Editing a minibinder against a TerB family protein

The starting design was a 65-residue helical minibinder that lay with its first two helices against a TerB family tellurite resistance protein from a Myxococcales bacterium. All structures and binding outcomes here are computed predictions, with no measured affinities behind them.

Target sequence: MQRDRLKASLKHLGINPDDYRVIKLLPLVYVAWADGKMEDVQAERIHALASRHFELSADGVHVLDGWLKQRPSKAYFKEGLHDLHLLSMAEDDMEVDFSELPQLLAYAEAIARTTASALDQPEAVDPSEREALEEIARELMIDSGESWAQLLEELGNDK

Starting binder sequence: SRERFLRALYIMAQAYFDVNPDATDEELEAFVEFYGNNPNYSPEEREIARDFLRALFRELRRAAQ

In silico complex, binder last:
């Protein structure tokens, strides 16, 4: 059953399946590490956002803190983003809703812009962070709902 | 459609404000200039986008008080 595979994957990532909600923050963490470093301001903003908008258990906060201190491997990120996609495709109300995924990508873009001086940069998001946002969208297997097509168009990815 | 591009702007602006609730007027205006002047927009669409984003940020700031 897909649910058993998901639980095993979460455990492999060091996440208690009951604390699956922390995986929603993984896109933000991925973008923040895109240029190889985590800026203090990005970490502070991710943590504040988690506190205000995500109900994390103490164990969930511990997982997040680990991600913010040391960059997870590329394989870790790919597995975790796939788990987030699987959660978004679940039919019951205990999972991530697919309609929520555009918001998570928008949060990730906002984190990318936290360290950019919007007044000093011709591009608001540097190329490494833009590439990370595109990878997140691909790994989440976001259907071309019109809102996502528009977000991708806003990032310069027109079809 | 016009409604689709405004919805995308809404989602991005809301996320920006959630991450940066203490953004200054200068920072909000920089967001407006960047996203409201997308090269793919017509001149009419750029004016609509900028007006929409300015109104939206006024409402978000008011609601946060």
């Amino acid at each position: 059953m897909q649910r058993d595979r998901l639980k095993a994957s979460l455990k492999h990532l060091g996440i208690n399946p009951d604390d699956y909600r922390v995986i929603k923050l993984l896109p933000l963490v991925y973008v923040a590490w895109a240029d190889g470093k985590m800026e203090d301001v990005q970490a502070e903003r991710i943590h504040a956002l988690a506190s205000r908008h995500f109900e994390l258990s103490a164990d969930g906060v511990h997982v997040l803190d680990g991600w913010l201190k040391q960059r997870p491997s590329k394989a870790y990120f790919k597995e975790g983003l796939h788990d987030l996609h699987l959660l978004s495709m679940a039919e019951d109300d205990m999972e991530v809703d697919f309609s929520e995924l555009p918001q998570l990508l928008a949060y990730a873009e906002a984190i990318a812009r936290t360290t950019a001086s919007a007044l000093d940069q011709p591009e608001a998001v540097d190329p490494s962070e833009r590439e990370a946002l595109e990878e997140i969208a691909r790994e989440l297997m976001i259907d071309s709902g019109e809102s996502w097509a528009q977000l991708l168009e806003e990032l310069g990815n027109d079809k | 459609s016009r409604e689709r591009f405004l919805r995308a702007l809404y989602i991005m602006a809301q996320a920006y404000f959630d991450v940066n609730p203490d953004a200054t007027d200068e920072e909000l205006e920089a967001f407006v200039e960047f996203y409201g002047n997308n090269p793919n927009y017509s001149p009419e669409e750029r004016e609509i986008a900028r007006d929409f984003l300015r109104a939206l940020f006024r409402e978000l700031r008011r609601a946060a008080q």

The binder's first helix ran along the target. Its Arg4 formed a salt bridge with target Glu146, Ala8 touched target Leu151, and Met12 rested on target Glu109. Further along, binder Ala15, Asp18 and Val19 met a surface that included target Ala106, Tyr107, Ala110 and Ile111, while Asp22, in the following loop, paired with target Arg45. From the second helix, Phe34 and Tyr35 leaned on target Arg113. Each mutant below was made from, and compared with, the best binder so far, called the parent sequence.

The mutant with asparagine in place of Tyr35 was predicted to bind the target worse. The tyrosine had hydrogen-bonded to target Glu109 and Arg113 and packed against the arginine. Asparagine kept no steady contact, probably because it is too short to span the gap.

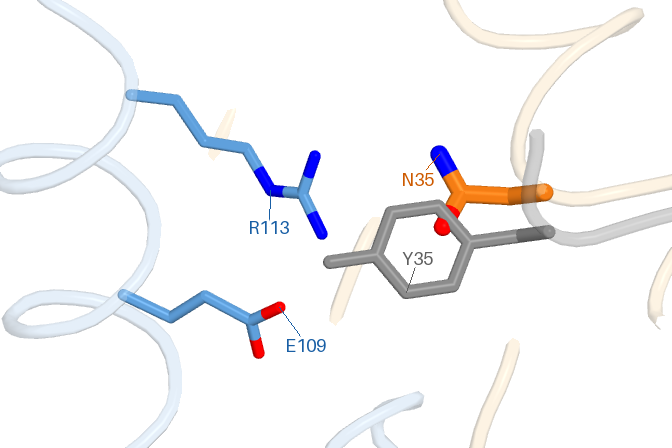
Asparagine in place of Tyr35 near target Glu109 and Arg113, with the old side chain gray, the new one orange and target residues blue. Only one of the repeated predictions is pictured each time, with dashes for its possible hydrogen bonds; the text counts only contacts that most of the models share.

With valine in place of Ala15, the modelled association was weaker than in the parent sequence. Both side chains packed on target Ala106 and Tyr107, and binder Asp18 and Val19 even gained contacts, so the contacts did not explain the loss. A branched side chain may fit poorly here, and valine also favors helices less than alanine does.

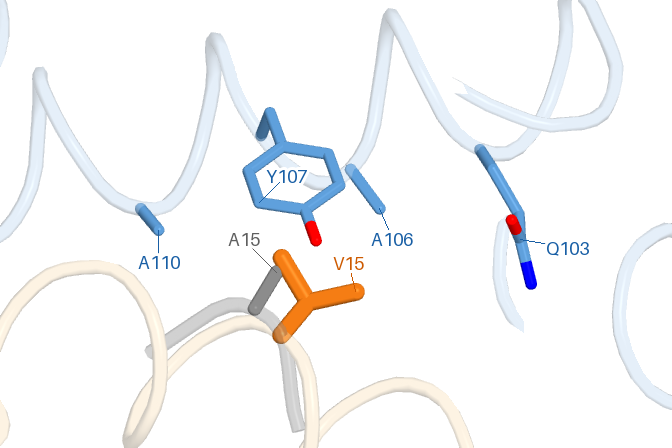
Valine in place of Ala15, beside target Ala106, Tyr107 and Ala110.

The predicted effect of arginine in place of Met12, together with tyrosine in place of Phe34, was an improvement. Where methionine had only packed on target Glu109, arginine formed a salt bridge with it and also lay against target Trp148. Tyr34 kept the contacts with target Arg113 and Glu123 but not Ala124, and the binder shifted. The charge pairing was an appealing explanation, though this mutant could not separate the edits. Both were carried into the parent sequence.

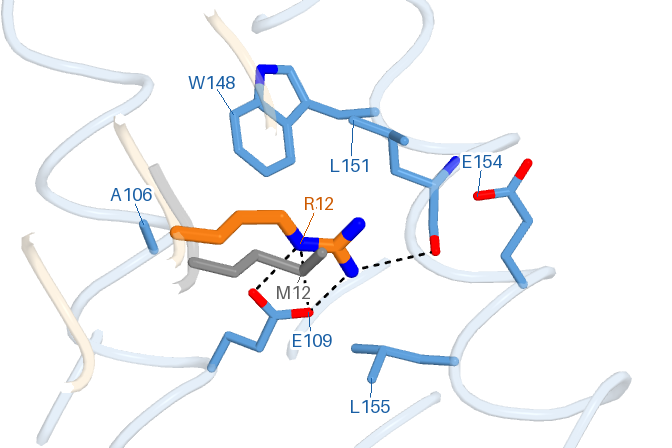
Arginine in place of Met12, with target Glu109, Trp148 and Leu151.

Tyrosine in place of Arg12, with methionine in place of Ala15, seemed to diminish predicted affinity greatly. No reliable binding position emerged, so the new contacts could not be read. Removing the charge that paired with target Glu109 and crowding the space beside target Ala106 and Tyr107 could each have contributed.

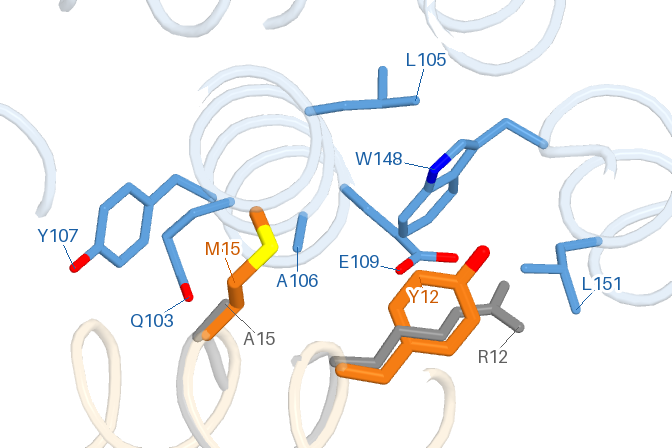
Tyrosine in place of Arg12 and methionine in place of Ala15, laid onto the parent's pose near target Ala106, Tyr107 and Glu109.

For asparagine in place of Arg4, phenylalanine in place of Tyr35 and threonine in place of Pro39, the computed effect on binding was strongly unfavorable. This mutant could not be placed on the target with confidence either. In the parent sequence, Arg4 no longer had a steady partner and Pro39 only grazed the target's tail. Losing the Tyr35 hydroxyl, which bonded to target Glu109, was a plausible cause, but removing a proline might also have altered the binder's loop.

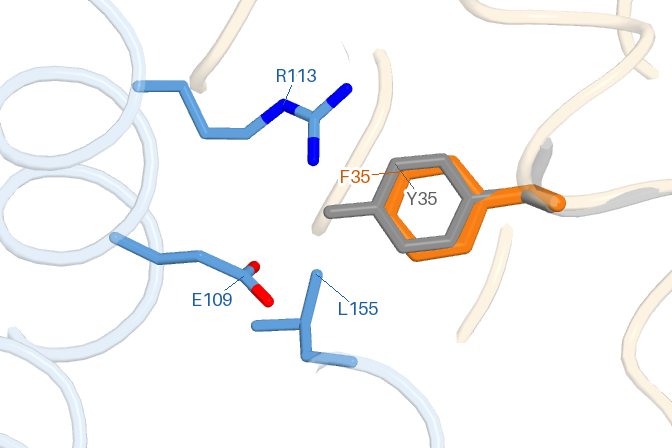
Phenylalanine in place of Tyr35, laid onto the parent's pose near target Glu109 and Arg113.

Leucine in place of Glu26, phenylalanine in place of Tyr34 and aspartate in place of Asn40 were predicted to make the binder stick less tightly. The binder shifted, and the ring at position 34 traded target Arg113 for Pro122 while staying on Glu123. Leu26 merely brushed target Leu119, and position 40 had no steady partner before or after. No single edit could be blamed.

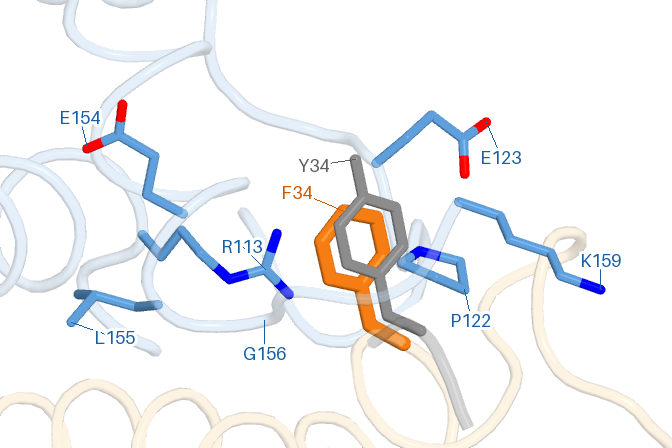
Phenylalanine in place of Tyr34, near target Arg113, Pro122 and Glu123.

The mutant with phenylalanine in place of Asn20 was predicted to bind better. This loop asparagine had scarcely reached target Arg45 and Thr114, whereas the ring packed against both and against Ala110. It probably helped by covering their nonpolar parts, including the hydrocarbon stretch of the arginine. The gain came even though binder Tyr35 lost its contacts with target Glu109 and Arg113. Phe20 joined the parent sequence.

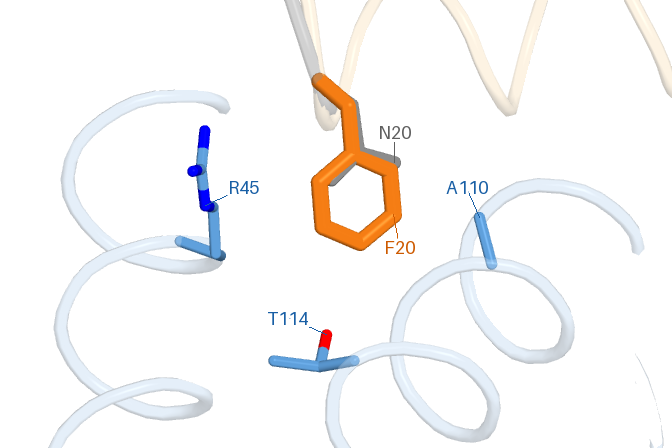
Phenylalanine in place of Asn20, with target Arg45, Ala110 and Thr114.

With tyrosine in place of Ile11 and glutamine in place of Asp18, the computed association was weaker. Tyr11 kept the packing on target Pro102 and Gln103 and added a backbone hydrogen bond with the latter. Gln18 made a backbone hydrogen bond with target Arg52 and still touched Tyr107, but lost the aspartate's hydrogen bond to that tyrosine and its contact with His53. Binder Val19 and Pro21 also came away from target Leu49 and Arg52, respectively. This end of the interface apparently loosened, though either edit could have been responsible.

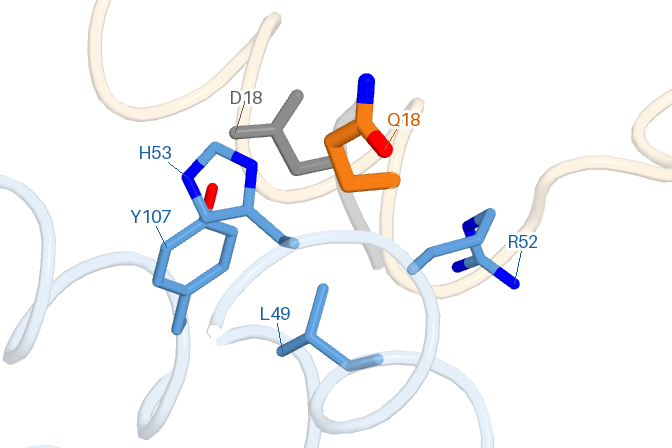
Glutamine in place of Asp18, among target Leu49, Arg52, His53 and Tyr107.

The predicted effect of alanine in place of Tyr10 was neutral. Neither residue at this first-helix position held a steady contact with the target, which likely explained why the ring was dispensable. Binder Tyr35 regained its hydrogen bond to target Glu109 without evident benefit, and the parent sequence stayed as it was.

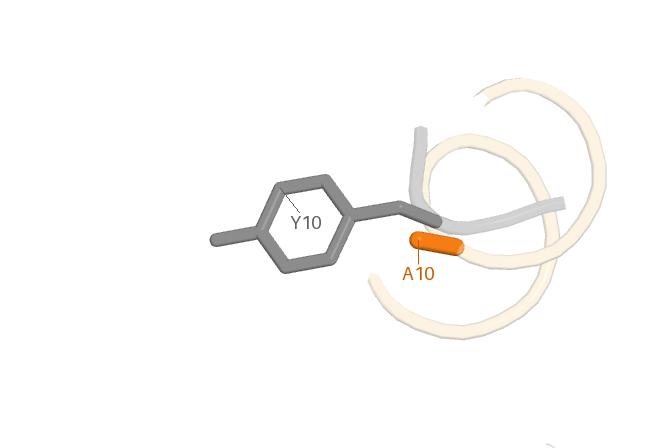
Alanine in place of Tyr10, with no target residue close enough to draw.

Tryptophan in place of Ala8, serine in place of Asn40 and lysine in place of Arg46 together seemed to enhance predicted affinity. Ala8 had by then lost steady contact, but tryptophan reached target Ala106, Leu151 and Leu155 and hydrogen-bonded to Glu154. Its broad ring and NH group suit such a nonpolar patch with an acidic rim. Ser40 gave up faint contacts with the target's tail, position 46 in the third helix remained out of contact, and binder Tyr35 gained packing on target Glu109. The contacts pointed to Trp8, although it was not tested alone. All three edits were carried forward.

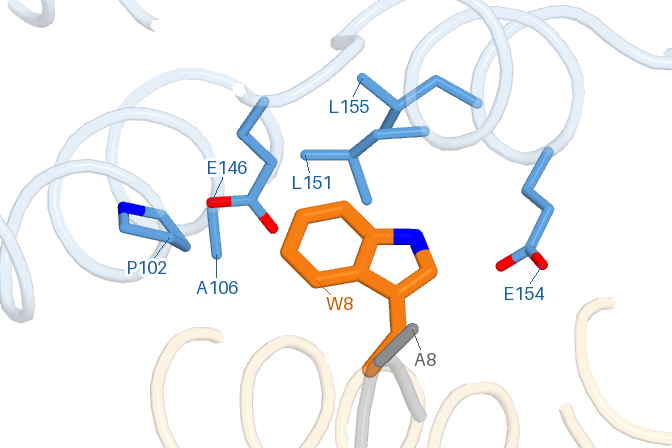
Tryptophan in place of Ala8, with target Ala106, Leu151, Glu154 and Leu155.

For glutamine in place of Trp8 and leucine in place of Arg12, the computed effect was unfavorable. The binder shifted, with Gln8 resting on target Trp148 and no longer on the leucine patch. Leu12 packed on target Ala106 but could not form the salt bridge to Glu109. Either loss might have accounted for the result.

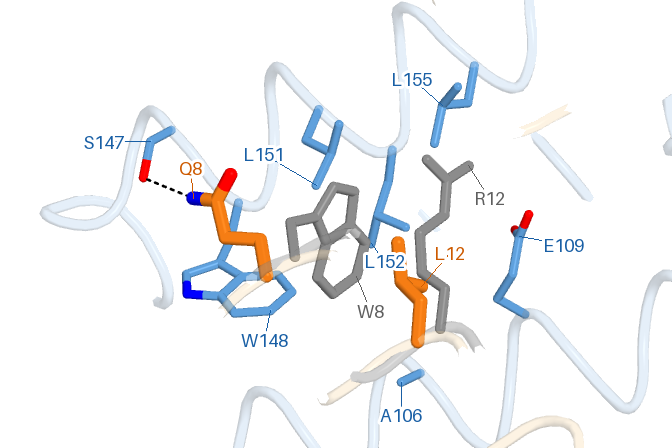
Glutamine in place of Trp8 and leucine in place of Arg12, near target Ala106, Glu109, Trp148 and Leu151.

Alanine in place of Arg12, with methionine in place of Tyr16, was predicted to make the binder stick far less tightly. The salt bridge to target Glu109 vanished, and Ala12 only skimmed target Ala106. Met16 packed on target Ala110 and Arg113, which the tyrosine had barely reached. The binder also shifted, bringing its Tyr34 onto target Arg113 and taking its Pro21 off target Arg52. The added packing evidently did not offset what was lost.

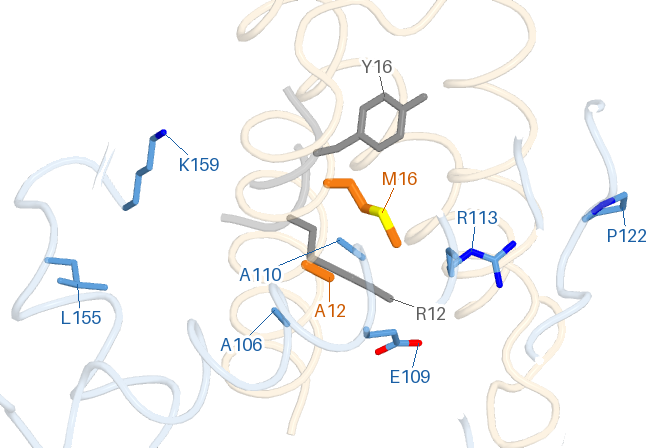
Alanine in place of Arg12 and methionine in place of Tyr16, near target Glu109, Ala110 and Arg113.

The mutant with valine in place of Ile11, valine in place of Asp22 and tyrosine in place of Phe31 was predicted to bind far worse. The shorter Val11 kept target Gln103 but lost Pro102, and Val22 made no steady contact where aspartate had paired with target Arg45. Position 31 stayed off the target, so any effect there was probably within the binder. New contacts from binder Trp8 to target Ser147 and from binder Tyr34 to target Pro122 did not rescue it. The broken salt bridge was a likely contributor, but was not isolated.

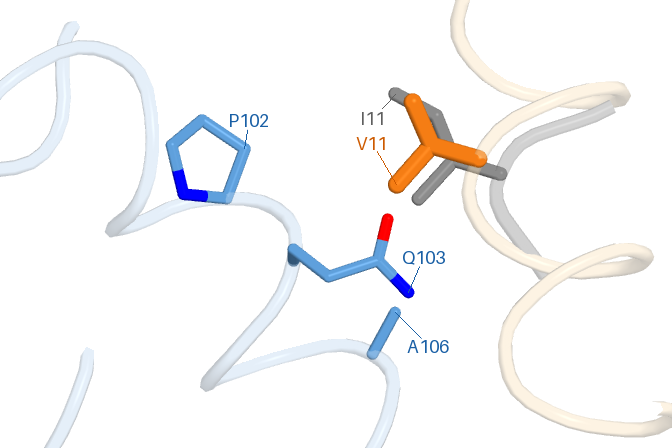
Valine in place of Ile11, beside target Pro102 and Gln103.

With threonine in place of Arg12, the modelled association was weaker than in the parent sequence. Short and uncharged, threonine only grazed target Ala106 and Glu109, and binder Tyr35 lost its packing on that glutamate too. Because this edit came alone, it showed that Arg12 mattered to the prediction, most likely through its salt bridge.

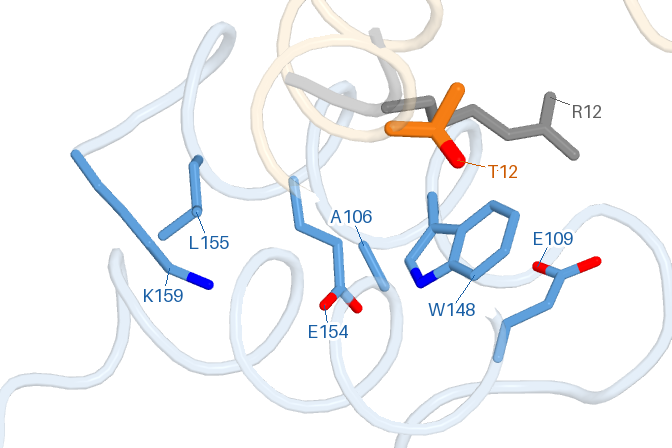
Threonine in place of Arg12, near target Ala106 and Glu109.

The predicted effect of leucine in place of Ile11 and alanine in place of Pro39 was neutral. Leucine kept target Pro102 but let go of Gln103, and Ala39 brushed target Asn157 where proline had held no steady contact. Binder Tyr34 gained packing on target Arg113 and Pro122, and binder Asn38 bonded to the backbone of target Glu154. Small gains and losses may have cancelled, and neither edit was kept.

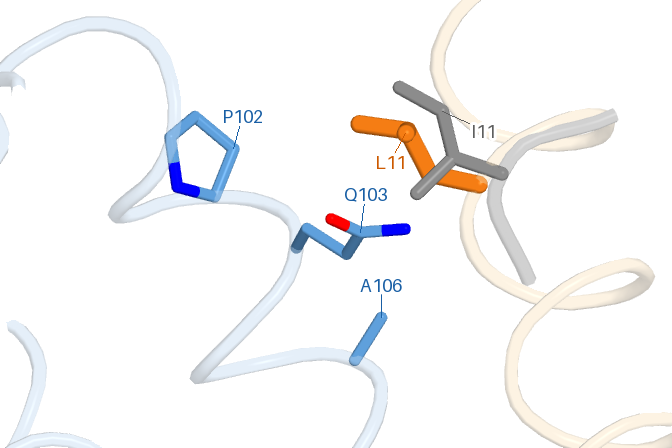
Leucine in place of Ile11, beside target Pro102 and Gln103.

Tyrosine in place of Phe20 seemed to diminish predicted affinity. The ring still packed on target Arg45 and Ala110 and gained a hydrogen bond to the Ala110 backbone, but it lost Thr114. Accommodating the hydroxyl may have cost more in packing and displaced water than the new bond repaid.

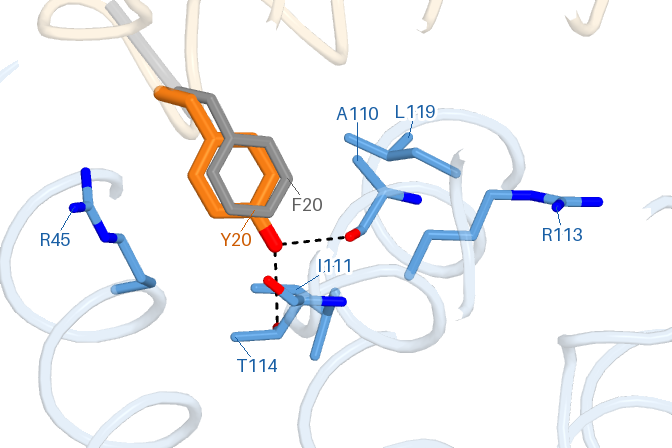
Tyrosine in place of Phe20, with target Arg45, Ala110 and Thr114.

The best design overall therefore carried Trp8, Arg12, Phe20, Tyr34, Ser40 and Lys46. It was predicted to bind far better than the starting design, with a confidently modelled interface.

Final binder sequence: SRERFLRWLYIRAQAYFDVFPDATDEELEAFVEYYGNNPSYSPEEKEIARDFLRALFRELRRAAQ

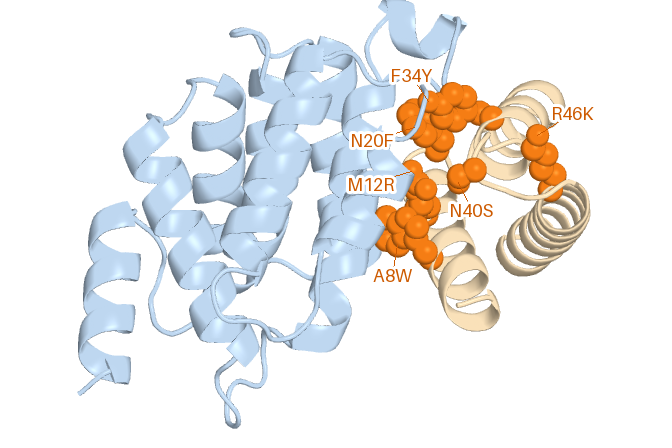
The final complex, with the target pale blue, the binder pale orange and side chains that differ from the start as orange spheres.

For this target, the predictions favored an interface carried by the binder's first helix and the loop after it. The best-supported choices were arginine at position 12, facing target Glu109, and phenylalanine at 20, over target Arg45, Ala110 and Thr114. They also favored a small alanine at 15 against target Ala106 and Tyr107, and tyrosine at 35 within reach of target Glu109 and Arg113. Evidence from combined edits supported tryptophan at 8 on target Leu151 and Leu155, isoleucine or leucine at 11, aspartate at 18 beside target His53 and Tyr107, and aspartate at 22 opposite target Arg45. Val19 supplied nonpolar packing and was never varied, while the separate value of Tyr34 remained unsettled.

The predictions argued against uncharged replacements for Arg12, added bulk at 15, a short polar residue at 35 and a hydroxyl on the ring at 20. They also cautioned against judging an edit by its new contacts alone, since several mutants gained a hydrogen bond and were still expected to bind worse.